Interviewer: The target is a DUF3077 domain-containing protein from Pseudomonas: MEITMKKMVPDPPTDLNSPRYTFPPHLPREQALLYAAKLMESLTKASDKYLNAKTDEAATSALDELARPTDLLAAVLIHLQNLERAR

The starting antibody Fv, numbered sequentially along each chain, is: VH: EVQLVESGAEVKKPGSSVKVSCMASGGSLDYYFVSWVRQAPGQGLEWMGGILPILEYINYAQKFQGRVTITADASTSTVYMELSSLRSEDTAVYYCARDSEPYSSSSGSGGMDVWGQGTTVTVSS VL: QSALTQPASLSGSPGQSITISCSGSSSNGIGDYGVSWYQQHPGKAPKLIIYDDSKRPSGVSDRLSGSKSGTTASLTISGLQAEDEADYYCSSLDSSYKAVFGGGTKLTVL

Modelled complex:
Amino acid sequence: MEITMKKMVPDPPTDLNSPRYTFPPHLPREQALLYAAKLMESLTKASDKYLNAKTDEAATSALDELARPTDLLAAVLIHLQNLERAR
Amino acid sequence: EVQLVESGAEVKKPGSSVKVSCMASGGSLDYYFVSWVRQAPGQGLEWMGGILPILEYINYAQKFQGRVTITADASTSTVYMELSSLRSEDTAVYYCARDSEPYSSSSGSGGMDVWGQGTTVTVSS
Amino acid sequence: QSALTQPASLSGSPGQSITISCSGSSSNGIGDYGVSWYQQHPGKAPKLIIYDDSKRPSGVSDRLSGSKSGTTASLTISGLQAEDEADYYCSSLDSSYKAVFGGGTKLTVL
Repeated sequence: MEITMKKMVPDPPTDLNSPRYTFPPHLPREQALLYAAKLMESLTKASDKYLNAKTDEAATSALDELARPTDLLAAVLIHLQNLERAR
Repeated sequence: EVQLVESGAEVKKPGSSVKVSCMASGGSLDYYFVSWVRQAPGQGLEWMGGILPILEYINYAQKFQGRVTITADASTSTVYMELSSLRSEDTAVYYCARDSEPYSSSSGSGGMDVWGQGTTVTVSS
Repeated sequence: QSALTQPASLSGSPGQSITISCSGSSSNGIGDYGVSWYQQHPGKAPKLIIYDDSKRPSGVSDRLSGSKSGTTASLTISGLQAEDEADYYCSSLDSSYKAVFGGGTKLTVL
């Protein structure tokens, strides 16, 4: 078997309180919710790709697709949390 | 690894527009903030704006607001910058740059780690 | 608009250490956000050498180190070599989450 999978599961986010991308404080709640929905859709598509993968390579690729949208979603959720605390 | 390739040099007249492309090979730009940075001859680096393609989140430098338009095409892994109403002081090298973070759970990411080769735009009458 | 202040030029002899400063010009950026540093040789694109105040990308010499105190960041190059002769730029975010660059420092190695 020449197929080698170095990593089958993406690294989890390191810290939801220290996101890799920080949205400006003035980003409206409604826009942040729309961003979260888009990122959840991307995560759902990657999950569907994983469940339907026919090869180890396709499965690994689908899992690798999770890392960046997860980081971005964490940033959006931190922003929404900050908006809630400011109420 | 990921490389950014920009479109070729342009010679433009004052009052016209230029559109520079930045294509990624070896990866996608969708989940990364992609910036445009220019450098006039003998001058420093000047950030113009950028885009996070998956969200279509765009942030422009105030100086260029109204003259610059940044867009992305996910199907070709390409980001574009269009600068309108060109003046001679817009003569510069225009770079695209990606803020990249491959799989790392322990390190913060920042800064522009992959740069295009630069596109020279000359504005002359 | 906020600017980051760097000395316009610095020089040093081979083997010496030199430090390039980068200061916020108002209540912007550097105290609140990570600082990155770029090295640019003539005719080339900038190269990221320091990010998140003090971290080095893979392939960047450990002779280059970054630090930050308050609203002032510093890039230190030890054991100066001819290839260190270049322009150096610091960068961070301003309070409106827009990237800003310092004016650049031309480093000459004599």

How does it sit?

Designer: Heavy-chain Tyr31 lies against target helix residues Ser42, Arg68, Pro69 and Leu72, while heavy-chain Leu55 and Tyr57 flank target Tyr35. Light-chain Tyr97 covers the target loop from Thr22 to Pro25. All structures and outcomes here are computed, so experiments could disagree.

Interviewer: Before I order light-chain Tyr97Trp, does it hurt binding?

Designer: No, it's predicted to be essentially neutral. The larger CDR-L3 ring keeps target Pro24 and Pro25 but loses Thr22 and Phe23. The starting design remains the current lead.

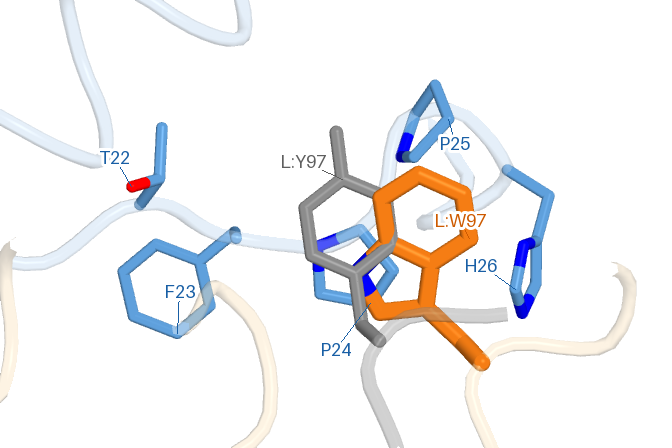
Light-chain Tyr97Trp beside target Thr22 to His26, with the old side chain gray, the new orange and target residues blue. Dashes in these pictures mark polar contacts in a single prediction; the text goes by what most predictions agree on, which may be fewer bonds.

Interviewer: Heavy-chain Ile54Phe, Tyr103Gln and Ser106Met together bind about like the current lead. True or false?

Designer: False; predicted binding improves, and this becomes the current lead. In CDR-H2, Ile54 only grazes the target, whereas Phe54 rests against target Lys38, Leu39 and Ser42, with a backbone hydrogen bond to Lys38. Gln103 and Met106 make little contact, though this design can't apportion credit.

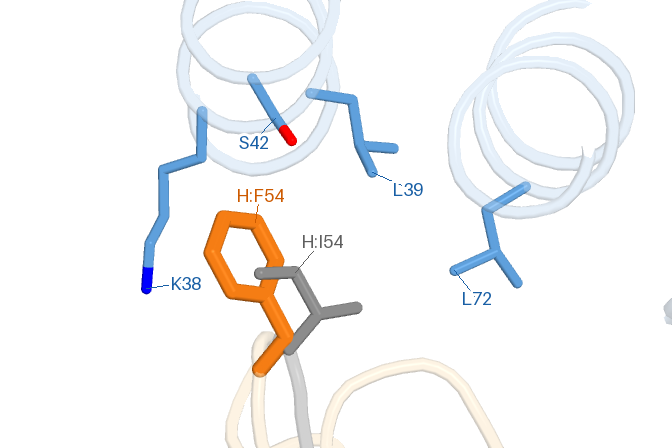
Heavy-chain Ile54Phe beside target Lys38, Leu39, Ser42 and Leu72.

Interviewer: Is heavy-chain Leu55Lys with Ser105Glu likely to be harmful?

Designer: Yes, predicted binding is far worse, with no reliable pose. Leu55 normally meets target Tyr35 and Leu39, while Ser105 only brushes target Arg20. A charge on that hydrophobic patch is the plausible problem.

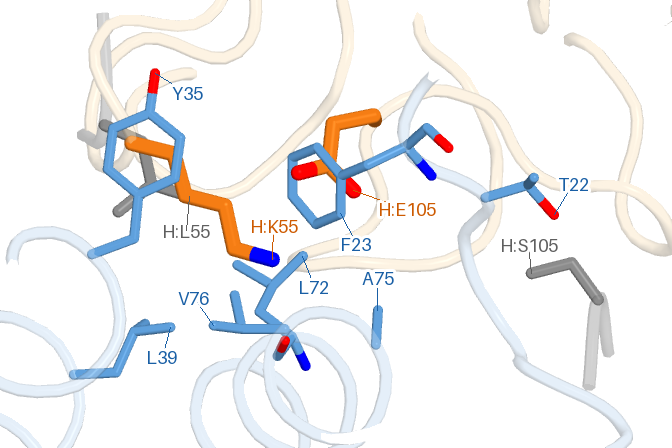
Heavy-chain Leu55Lys and Ser105Glu, laid onto the earlier pose, near target Phe23, Tyr35 and Leu39.

Interviewer: Would ordering heavy-chain Tyr31Ile, Tyr32Arg and Pro102Ala cost us binding?

Designer: Yes, heavily, by prediction, and the pose becomes uncertain. All three original residues touch target Arg68. The changes remove aromatic rings from CDR-H1 and may bring like charges together.

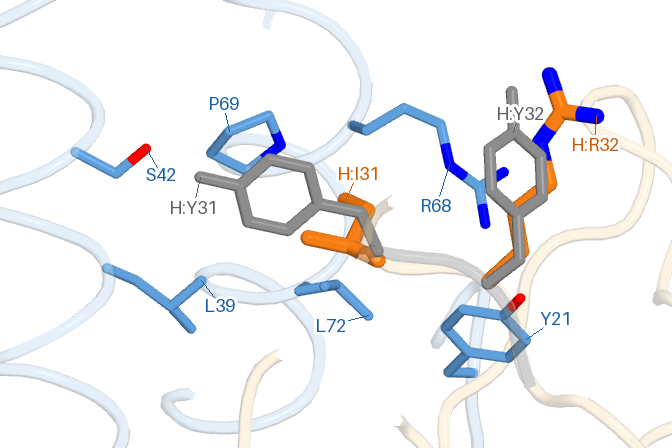
Heavy-chain Tyr31Ile and Tyr32Arg, laid onto the earlier pose, near target Ser42, Arg68 and Leu72.

Interviewer: On the current lead, light-chain Tyr97Trp makes little difference. True or false?

Designer: False; now it's predicted to bind better, and we keep it. Either ring touches target Thr22, Pro24 and Pro25, but the pose shifts and heavy-chain Met106 reaches target Tyr21 and Phe23. The benefit apparently depends on the surrounding residues.

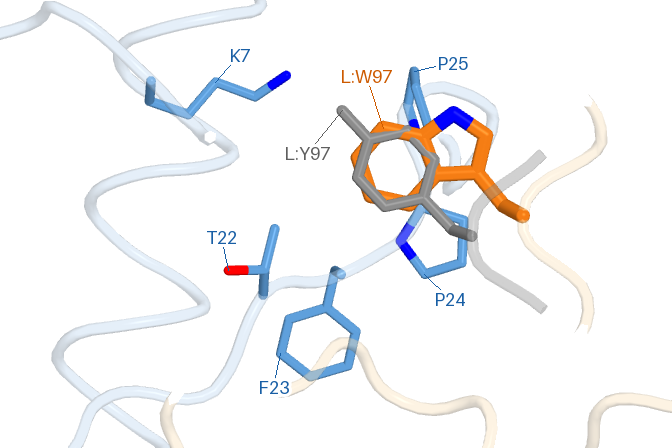
Light-chain Tyr97Trp beside target Thr22, Phe23, Pro24 and Pro25.

Interviewer: Are light-chain Asp32Tyr and Trp97Asp likely to do harm?

Designer: Yes, the predicted binding is worse. Position 32 makes no lasting contact either way. Asp97 keeps only target Pro24, probably because a short, charged side chain covers prolines poorly.

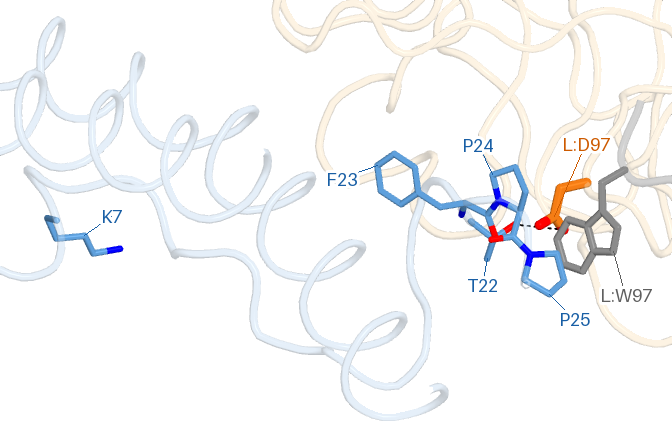
Light-chain Trp97Asp beside target Thr22, Pro24 and Pro25.

Interviewer: Before heavy-chain Tyr57Gly goes on the order sheet, does it hurt?

Designer: Yes, predicted binding suffers badly, and no dependable pose emerges. Tyr57 touches target Phe23, Pro24 and Tyr35. Glycine removes that ring and may also loosen CDR-H2.

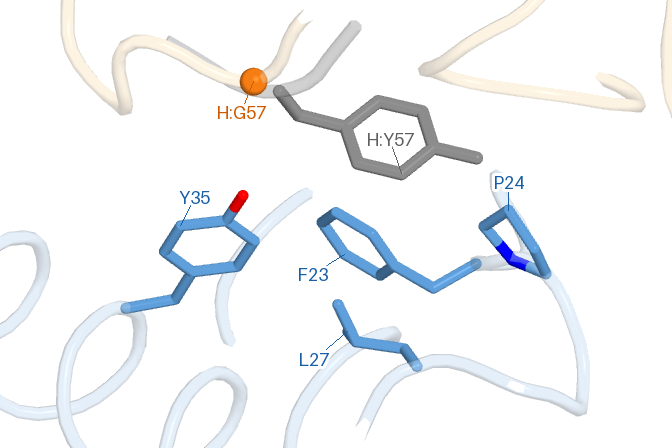
Heavy-chain Tyr57Gly near target Phe23, Pro24 and Tyr35.

Interviewer: Heavy-chain Leu52Phe with Pro102Glu matches the current lead. True or false?

Designer: False; it's predicted to bind far better and takes over as the current lead. Phe52 keeps leucine's contact with target Leu72 and adds Tyr21, while Glu102 has less contact with target Arg20 than proline does. The pose shifts, and heavy-chain Tyr31 and Tyr32 gain hydrogen bonds to target Tyr21 and Arg68, respectively. Either change could be responsible.

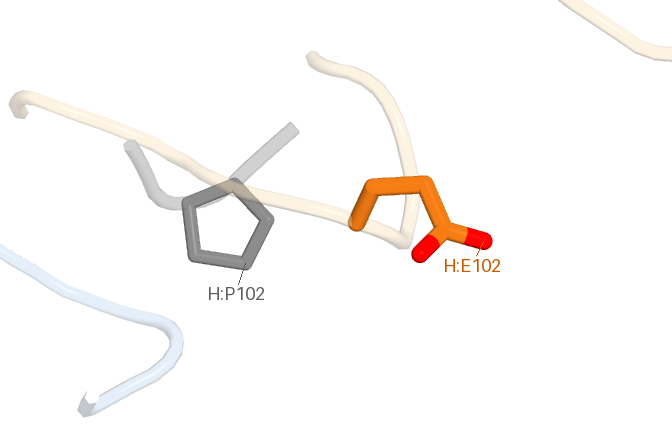
Heavy-chain Pro102Glu, with the old binder laid onto the new pose and no target residue close enough to draw.

Interviewer: Is light-chain Trp97His likely to be harmful?

Designer: Yes, it's expected to bind worse. Histidine holds target Pro24 and Pro25 but loses Thr22 and Phe23, suggesting this smaller, more polar ring covers too little of the loop.

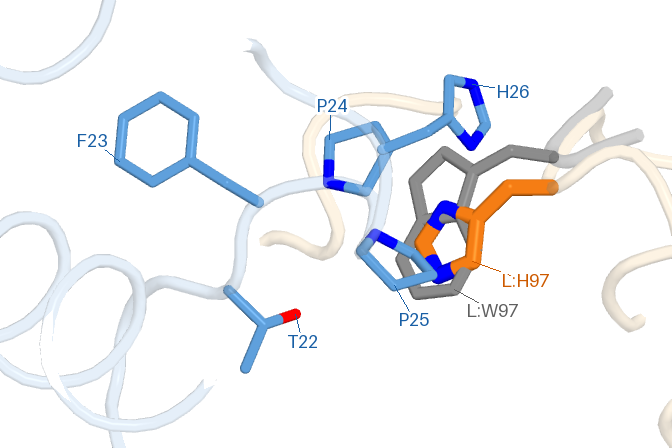
Light-chain Trp97His beside target Thr22 to His26.

Interviewer: If I order heavy-chain Tyr32Glu, Leu55Glu and Tyr57Phe together, does binding suffer?

Designer: Severely, in the prediction, with no trustworthy pose. Tyr32's ring against target Arg68 is gone, and a charge replaces Leu55 beside target Phe23, Tyr35 and Leu72. Phe57 might still cover target Pro24, but can't be judged separately.

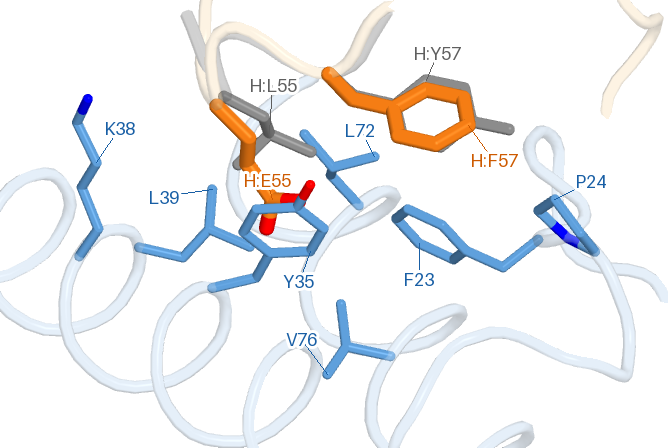
Heavy-chain Leu55Glu and Tyr57Phe, laid onto the earlier pose, near target Phe23, Pro24, Tyr35 and Leu72.

Interviewer: Reverting with heavy-chain Phe54Ile leaves binding about equal. True or false?

Designer: False; it's predicted to be far worse. Isoleucine merely skims target Lys38 and Leu72, losing the backbone hydrogen bond and close fit along the helix. This isolates Phe54's value in the current lead.

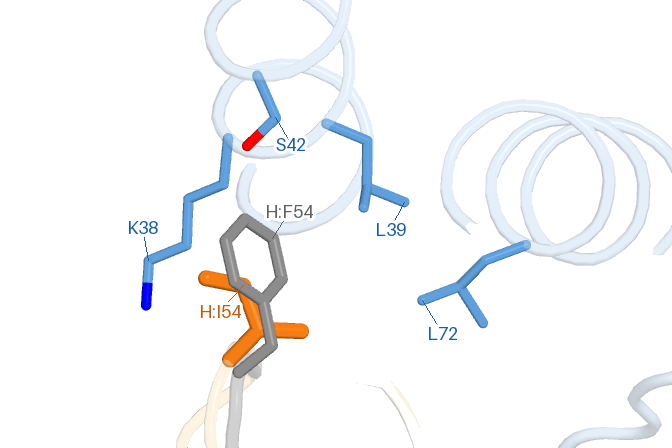
Heavy-chain Phe54Ile beside target Lys38, Leu39, Ser42 and Leu72.

Interviewer: Are heavy-chain Tyr32Val, Phe52Ser and Glu56Asp likely to hurt?

Designer: Yes, predicted binding drops sharply and the pose is unresolved. Position 56 has no steady contact in the current lead, so I suspect the missing rings: Tyr32 against target Arg68, and Phe52 against target Tyr21 and Leu72.

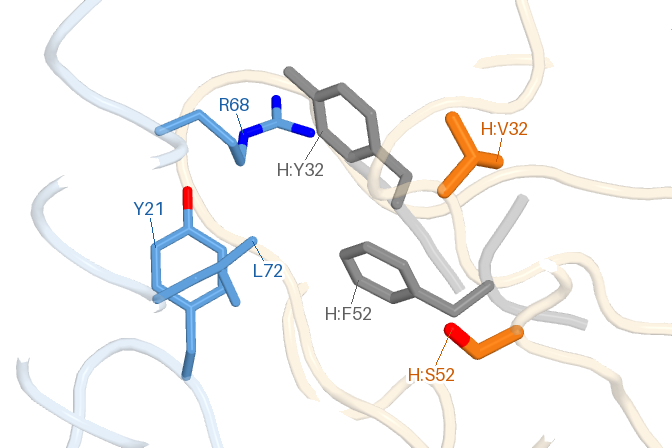
Heavy-chain Phe52Ser and Tyr32Val near target Tyr21, Arg68 and Leu72.

Interviewer: Before I order heavy-chain Tyr31Asp, does it weaken binding?

Designer: Yes, greatly, according to the prediction. Aspartate forms a salt bridge with target Arg68 but gives up Tyr21, Ser42, Pro69 and Leu72. Heavy-chain Tyr32 also loses its hydrogen bond to Arg68, and heavy-chain Glu101 its salt bridge. The new charge pair seems a poor trade.

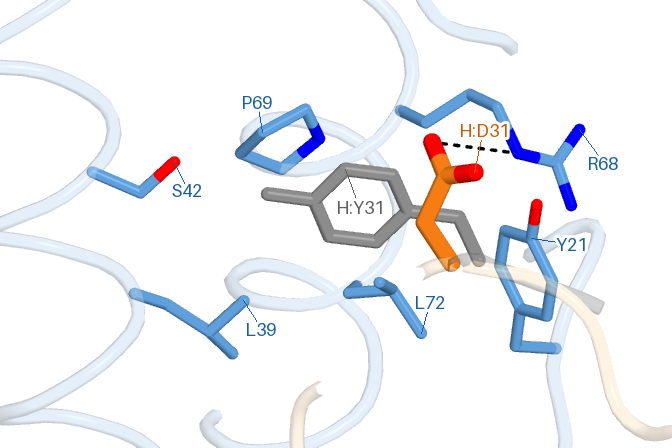
Heavy-chain Tyr31Asp beside target Ser42, Arg68, Pro69 and Leu72.

Interviewer: Heavy-chain Phe52Ile, Phe54Lys and Met106Ser together equal the current lead. True or false?

Designer: False; modelled binding is far worse, and the pose moves. Ile52 loses target Tyr21, and Lys54 hardly reaches target Lys38. Ser106 swaps contact with target Tyr21 and Phe23 for a hydrogen bond to Thr22's backbone. Lost hydrophobic contact probably outweighs that bond.

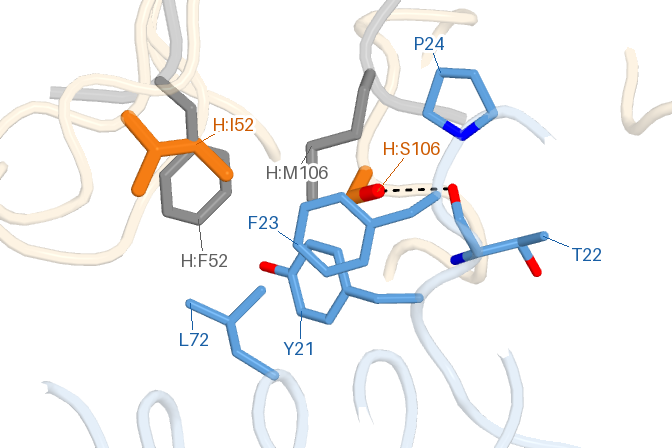
Heavy-chain Met106Ser and Phe52Ile near target Tyr21, Thr22, Phe23 and Leu72.

Interviewer: Is heavy-chain Phe54Asn with Ser105Phe likely to be harmful?

Designer: Yes, it's predicted to be much weaker. Asn54 hydrogen-bonds to target Ser42 but abandons Lys38 and Leu39. Phe105, like serine, only brushes the target loop, so its ring seemingly offers no compensation.

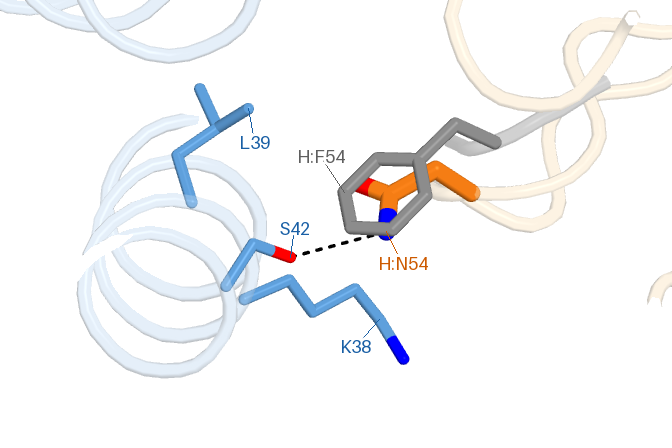
Heavy-chain Phe54Asn beside target Lys38, Leu39 and Ser42.

Interviewer: Would ordering heavy-chain Tyr31Asn set binding back?

Designer: Yes, a long way, by prediction. Like aspartate, asparagine retains only target Arg68. Since it's neutral, the shared problem is probably the loss of tyrosine's ring and reach, rather than charge.

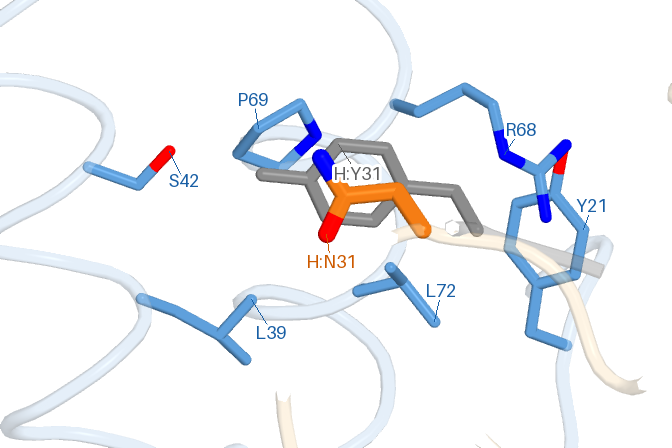
Heavy-chain Tyr31Asn beside target Ser42, Arg68, Pro69 and Leu72.

Interviewer: Heavy-chain Phe54Trp and Ser104His, plus light-chain Trp97Tyr, bind about like the current lead. True or false?

Designer: False; predicted binding is far worse. Trp54 keeps phenylalanine's contacts, His104 loses the backbone hydrogen bond to target Thr22, and Tyr97 trades target Thr22 for His26. Heavy-chain Tyr31 also loses its bond to target Ser42. These modest differences don't fully explain so large a drop.

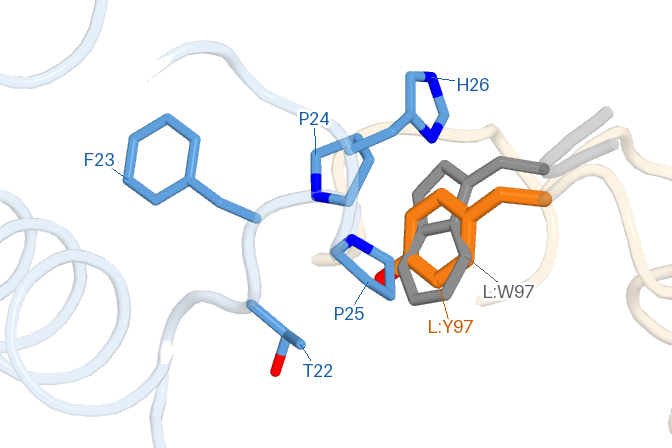
Light-chain Trp97Tyr beside target Thr22 to His26.

Interviewer: Are heavy-chain Tyr32Gln and Ser104Trp likely to do harm?

Designer: Yes, predicted binding falls steeply. Gln32 scarcely meets target Arg68. Trp104 reaches target Leu72 but loses serine's backbone hydrogen bonds with target Arg20 and Thr22, perhaps because its bulk pushes the loops apart.

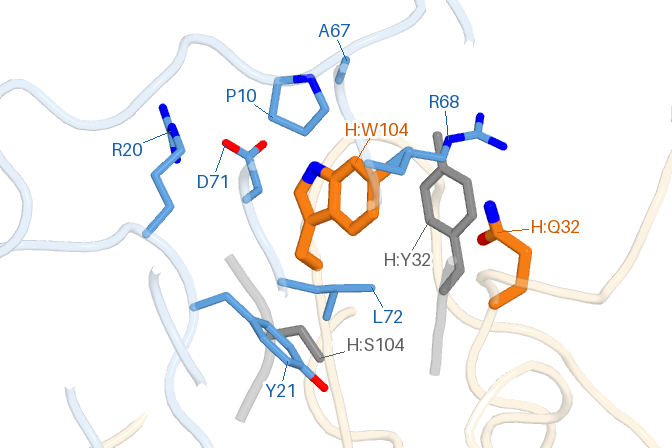
Heavy-chain Ser104Trp and Tyr32Gln near target Arg20, Tyr21, Arg68 and Leu72.

Interviewer: Which design comes out best?

Designer: The one carrying heavy-chain Leu52Phe, Ile54Phe, Pro102Glu, Tyr103Gln and Ser106Met, plus light-chain Tyr97Trp. It's predicted to bind far better than the start, with a confidently modelled interface.

Its sequence is: VH: EVQLVESGAEVKKPGSSVKVSCMASGGSLDYYFVSWVRQAPGQGLEWMGGIFPFLEYINYAQKFQGRVTITADASTSTVYMELSSLRSEDTAVYYCARDSEEQSSMSGSGGMDVWGQGTTVTVSS VL: QSALTQPASLSGSPGQSITISCSGSSSNGIGDYGVSWYQQHPGKAPKLIIYDDSKRPSGVSDRLSGSKSGTTASLTISGLQAEDEADYYCSSLDSSWKAVFGGGTKLTVL

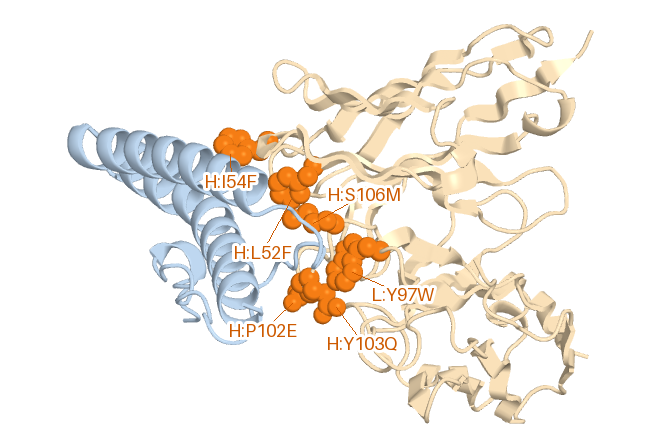
The final complex, with the target pale blue, the binder pale orange and side chains that differ from the start as orange spheres.

Interviewer: What does this target want from a binder?

Designer: The predictions favor broad aromatic contact. Single changes support heavy-chain Tyr31 across target Ser42, Arg68, Pro69 and Leu72, heavy-chain Phe54 along target Lys38 to Ser42, and heavy-chain Tyr57 at target Pro24. They also support light-chain Trp97 over target Thr22 to Pro25.

Combined changes suggest, less firmly, keeping heavy-chain Tyr32 against target Arg68, with hydrophobic heavy-chain Phe52, Leu55 and Met106 around target Tyr21, Phe23 and Leu72. A small heavy-chain Ser104 appears to suit backbone pairing with the target loop.

The predictions disfavor shrinking those rings, placing charges on the hydrophobic patches, or trading broad contact for an isolated hydrogen bond or salt bridge.